# Nanobody edits against ribosomal RNA small subunit methyltransferase D

The binder covers a patch of charged and proline-rich loops, with adjoining helix and strand residues, on ribosomal RNA small subunit methyltransferase D from Lentisphaerota. All structures and outcomes described here are computed predictions, and none has been checked by experiment.

Target: MEILGGLAKGIPLKVPSGLTVRPTGVRSRRALFDMLGDLRGRSVMDLFAGSGALGLEAASRGAVRADFVEMSPAALSVIRSNLAKVEKFCPDCRFSVIAGKAPECFRQLAVRMPPPDLIFADPPYAESAELLSALLENEAFLGWAVPSTLIWELPDTRPSLKVFPKEWKLCAVRELGASRFLFVRRV

Starting nanobody: EVQLVESGGGLVQAGGSLRLSCAASGFSISLGTTTWYRQAPGKEREWVAAIRRGGETSYADSVKGRFTISRDNSKNTVYLQMNSLKPEDTAVYYCNVLPIGASGRAREYWGQGTQVTVSS

Predicted complex (target, then binder):
């Protein structure tokens, strides 16, 4: 696995061992970021960050802030290792690695940090629908993520959330490589 | 040389108003996101309000409806209008700018801070 484009193109990334983390495939990540285009001036958060591949790719594509949220100590160690390799090439990007469990972590995060422009989420596959519902119904997140676009990754092969809470709008669905991406915003 | 200078702090009674300024020199303040943070003694720093490159604003829940962030590009300055001040608003207020990477210069800029004290 490696950074696919931008400032840190070609830098290898470690992937956490085990099956609790579902990494975005190379083709899907390439297609997503080619579609998003130039991220200069954007702030991003990689929620359920795993290896940090999504947030690090965004930084390589010009993002000025990338924050990583992850609860697993093993995954946090991998994110920090990957970040150390990538940050050398992204001098204009501020990074932070946050040990936290979404959505509960937003009780504190919503006080500490301004909302980002983009929020990437690639949660564990088996829990994805429940996690999305819990996040969208979380009061701290709801009040905080007003300007944000949430980009929720699903595997191409399975249906997802049936009904969105009234405070949120599904703005787009994009099938990119073997993954489906939901674009969700506050109303 | 790049600088951010905060001003406008002071002592005010509860219910009063203050207007903070964050004046930039050495770069255009409109080319990045400006965030006001505050830190009270013994507490972690928290964000207060932000204004993005395109002018979109965001506010922390604790200040929504009372504080207004704005930017005057002709003066290269971001303002924080603070109304209906409470003793819990007492803190050092810091201006932070995250530059858009057009120049490849420093990643973020901080001012030195300005004290706001709200007496009951």

Numbering is sequential along each chain rather than by an antibody scheme. Edits are always in the binder, and each candidate is built on and compared with the current lead, initially the starting nanobody.

## R52→S + G104→S + R105→N

R52 in CDR2 forms a salt bridge with target D117, hydrogen-bonds to the P115 backbone and rests against P147. In CDR3, G104 grazes target D92, and R105 grazes P91 and D92. Predicted affinity is much lower for this candidate, which has no reliable placement on the target. Losing the arginine at 52 is a plausible cause, but the edits are not separated here.

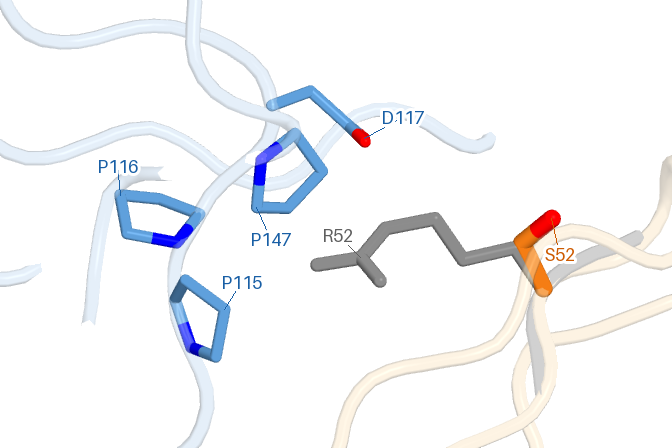
R52→S with the variant laid onto the earlier pose, showing the old side chain in gray, the new one in orange and target P115, P116, D117 and P147 in blue. The close-ups each come from a single predicted structure, whose polar contacts are dashed; the text counts only contacts that most of the models share.

## R52→L

This candidate changes only R52, the partner of target P115, D117 and P147. Again predicted affinity is much lower, and the binding pose is uncertain. Leucine, like serine, lacks a charged hydrogen-bond donor, which suggests that the site depends on arginine's polar contacts.

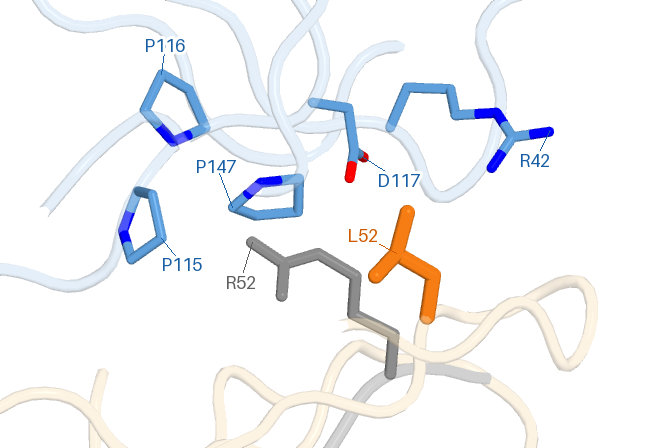
R52→L near target R42, P115, P116, D117 and P147.

## L98→E

L98 in CDR3 lies against target R65 and R94. With glutamate here, predicted affinity is lower. E98 forms a salt bridge with R65, but binder I100 loses contact with target G41. The new ion pair may not repay the cost of drawing a charge out of water.

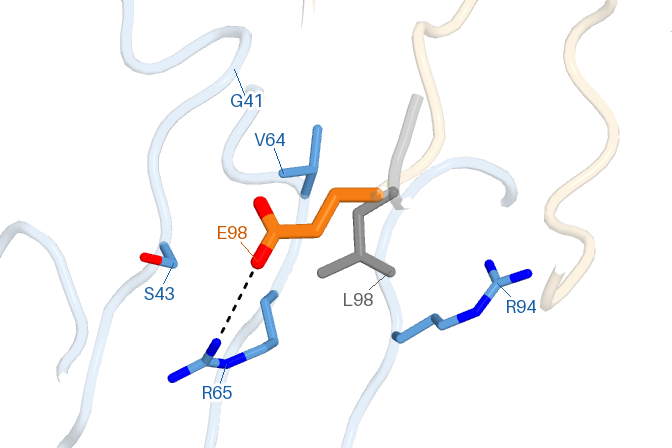
L98→E near target G41, V64, R65 and R94.

## S28→T + E56→T + G101→L

S28 in CDR1 has no persistent target contact, E56 in CDR2 sits against target P147, and G101 in CDR3 brushes D92. The combination has higher predicted affinity and becomes the current lead. T56 only skims P147, and neither T28 nor L101 holds a contact. Removing an acid near target D117 could help, but no single edit can be credited.

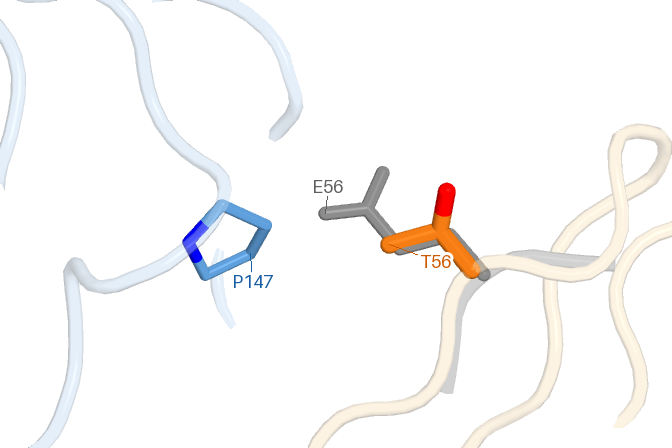
E56→T beside target P147.

## L31→S

L31 in CDR1 makes no lasting contact with the target. Predicted affinity is higher with serine, and the edit is carried forward. S31 also stays clear of the target, but binder G104 gains a backbone hydrogen bond to target R40, and binder A106 settles against the same arginine. Binder R53 comes close to the like-charged target R42. The benefit is probably indirect, perhaps through a shift in how the loops sit.

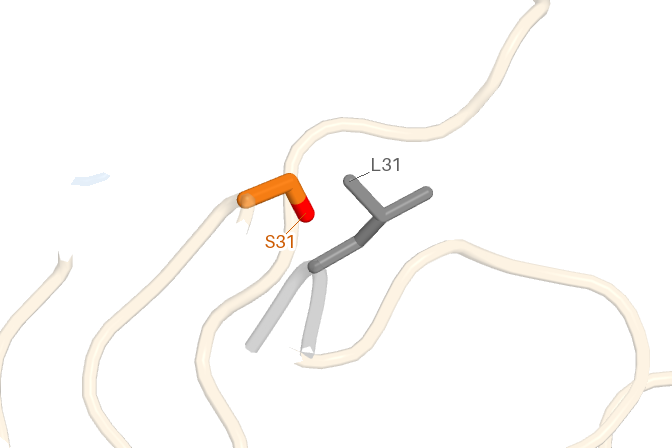
L31→S, with no target residue close enough to be drawn.

## G104→Y

In the current lead, the G104 backbone hydrogen-bonds to target R40. Tyrosine gives much lower predicted affinity. Y104 keeps no stable contact, binder A106 leaves R40, and binder R107 loses its salt bridge with target D92, although I100 regains target G41. The loop may need glycine's small size or backbone freedom.

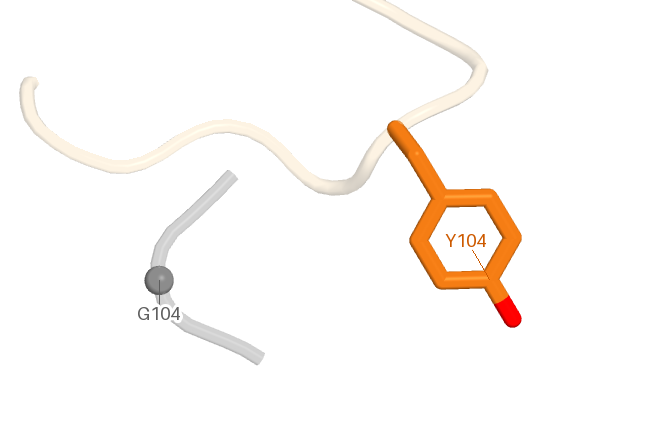
G104→Y, with the old binder laid onto the new pose and no target residue near enough to draw.

## E108→S

E108 in CDR3 lies against target R94 and forms a salt bridge with it. Without this glutamate, predicted affinity is much lower and no dependable pose emerges. Serine is short and neutral, so it probably cannot replace an ion pair that helps position CDR3.

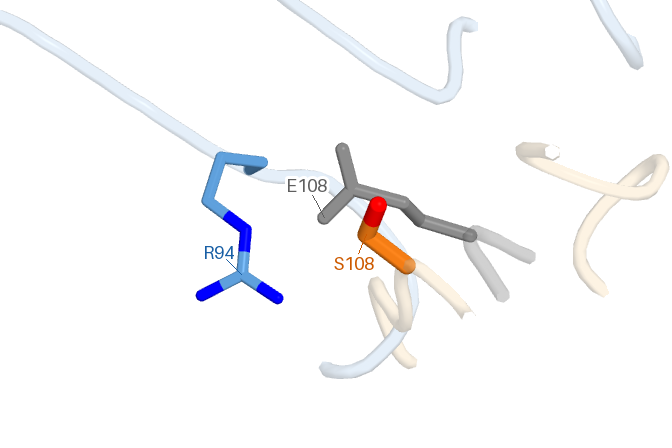
E108→S near target R94, with the variant laid onto the earlier pose.

## R105→K

R105 now rests against target D92 and is salt-bridged to it. The lysine candidate has lower predicted affinity. K105 makes only marginal contact with D92, binder A106 loses target R40, and binder R53 moves away from target R42. Keeping the positive charge does not preserve the arrangement, and the cost may lie partly in these wider shifts.

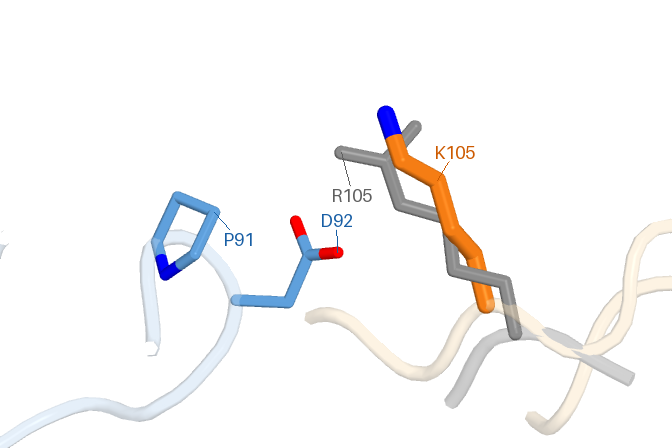
R105→K near target P91 and D92.

## T35→A + I100→A + R105→H

T35 in CDR1 contacts target P114, I100 lies against R40, and R105 pairs with D92. Predicted affinity is much lower, with no trustworthy model of the complex. The alanines remove packing surface and histidine is mostly uncharged, but the share of each edit is unknown.

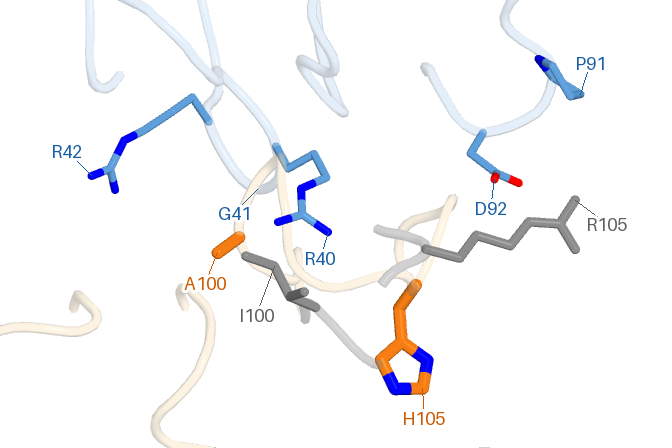
I100→A and R105→H near target R40, G41, R42, P91 and D92, with the variant laid onto the earlier pose.

## T57→I

T57 in CDR2 has no consistent target contact. Isoleucine leaves predicted affinity essentially unchanged, and the current lead stays. I57 also remains off the interface, which probably explains the tolerance.

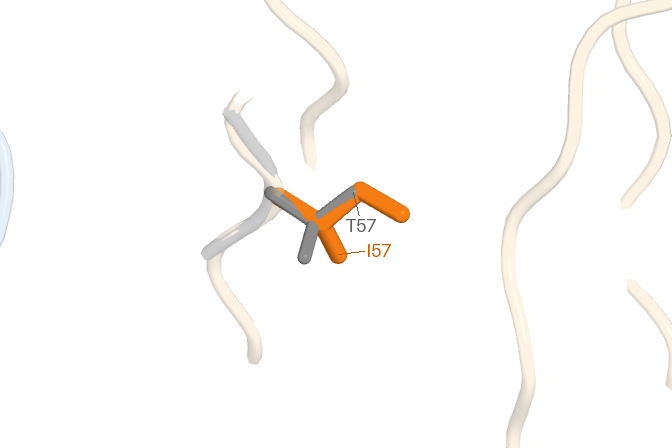
T57→I, with no target residue within drawing range.

## G104→I + A106→Y + R107→N

G104 and A106 both engage target R40, while R107 lies against D92 and forms a salt bridge with it. Together the edits give much lower predicted affinity. Only glancing contacts remain at these positions: I104 with target D92, Y106 with P91 and D92, and N107 with R94. Binder R105 also loses its salt bridge, and R53 leaves target R42. Added bulk and lost charge could both unseat the loop.

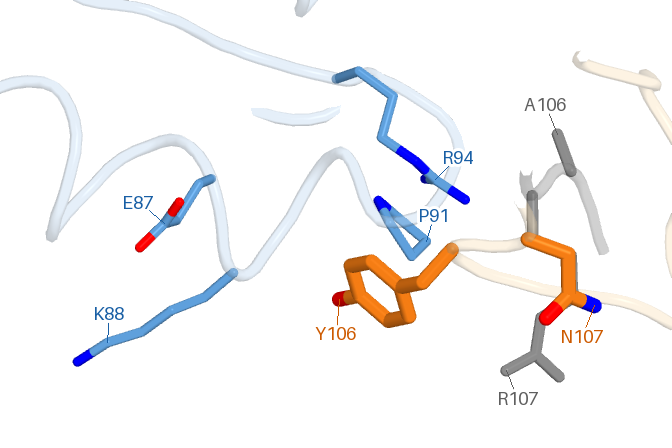
A106→Y and R107→N near target E87, K88, P91 and R94, with the old binder laid onto the new pose.

## L98→T

In the current lead, L98 contacts target V64. Predicted affinity is higher for the threonine candidate, which becomes the current lead. T98 retains the V64 contact, while binder S58 loses contact with target P115. A small neutral side chain may fit better than leucine without the charge penalty inferred for glutamate, though the contacts alone do not explain the gain.

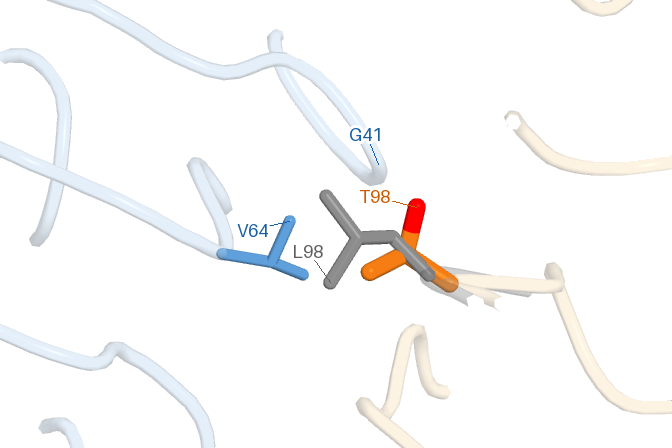
L98→T near target G41 and V64.

## G104→L

G104 still makes its backbone hydrogen bond to target R40. With leucine, predicted affinity is much lower. L104 lies against R40, but the hydrogen bond is gone, as are binder A106's contact with R40 and binder R105's salt bridge with target D92. As with tyrosine, a bulky side chain appears to disturb the surrounding loop.

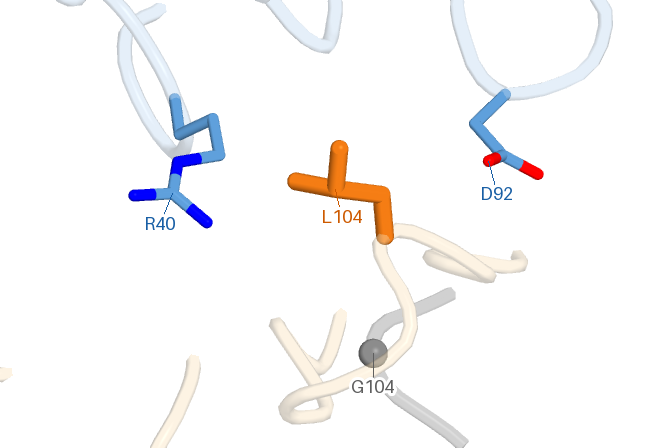
G104→L near target R40 and D92, with the old binder laid onto the new pose.

## R105→I

R105 forms a salt bridge with target D92. Predicted affinity is about the same with isoleucine, and the edit is not kept. I105 only brushes D92, and binder R45 approaches the like-charged target R94. The salt bridge therefore seems dispensable in this lead. Unlike lysine in the earlier lead, isoleucine leaves binder A106 against target R40, which may explain the difference.

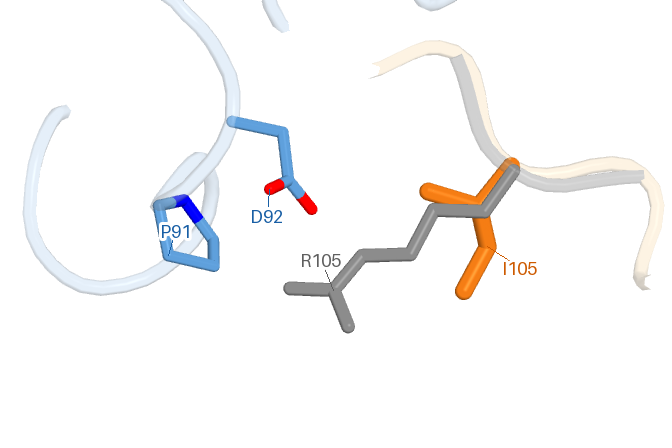
R105→I near target P91 and D92.

## R53→L + R105→Y + R107→S

R53 in CDR2 sits near the like-charged target R42, and R105 and R107 both pair with target D92. This candidate's predicted affinity is much lower. L53 has no regular contact, and Y105 and S107 merely graze D92. Binder A106 loses target R40, while S58 and I100 regain target P115 and G41, respectively. Leaving D92 without an arginine partner may outweigh any relief of repulsion, although the edits are not isolated.

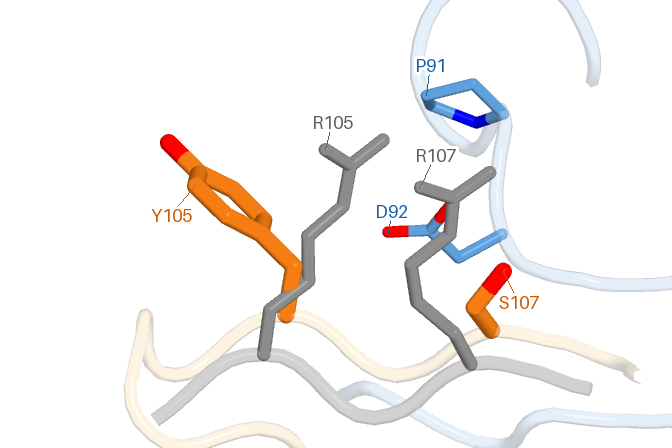
R105→Y and R107→S near target P91 and D92.

## Final design

The best design overall is the L98→T candidate, carrying S28→T + L31→S + E56→T + L98→T + G101→L. Its predicted affinity is much higher than that of the starting nanobody, and its interface is modelled with confidence.

Final nanobody: EVQLVESGGGLVQAGGSLRLSCAASGFTISSGTTTWYRQAPGKEREWVAAIRRGGTTSYADSVKGRFTISRDNSKNTVYLQMNSLKPEDTAVYYCNVTPILASGRAREYWGQGTQVTVSS

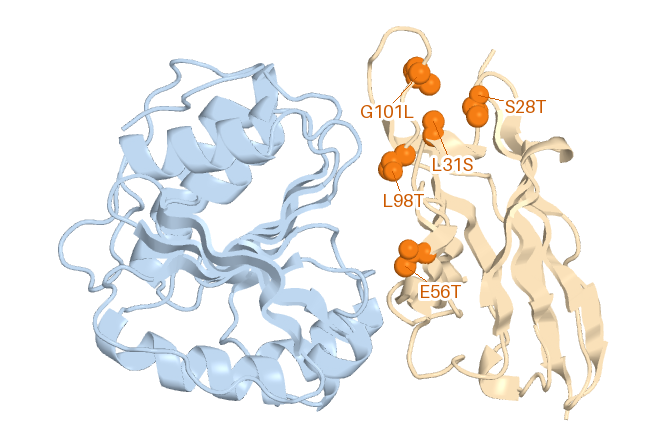
The final complex, with the target in pale blue, the binder in pale orange and side chains that differ from the start as orange spheres.

## What the target wants from a binder

The predictions favor arginine at binder position 52, facing target D117 and the P115 backbone, and glutamate at 108, facing target R94. In CDR3 they favor glycine at 104, bonded to target R40 and supported by I100 and A106. An arginine partner for target D92 appears useful, although R105 alone is replaceable and R107 is changed only in combinations. Threonine is preferred at 98, beside target V64, and serine over leucine at 31, away from the interface.

The framework supplies a further, unedited part of the modelled interface. Binder W47 hydrogen-bonds to the target backbone at A110, V111 and M113 and nestles against P114, P115 and W144. Binder Y37 and E46 contact target P114 and V111, respectively, and E44 pairs with target R112.

The predictions argue against neutral replacements for R52 or E108, bulk at 104, glutamate at 98, lysine at 105, and removing both arginines that face target D92.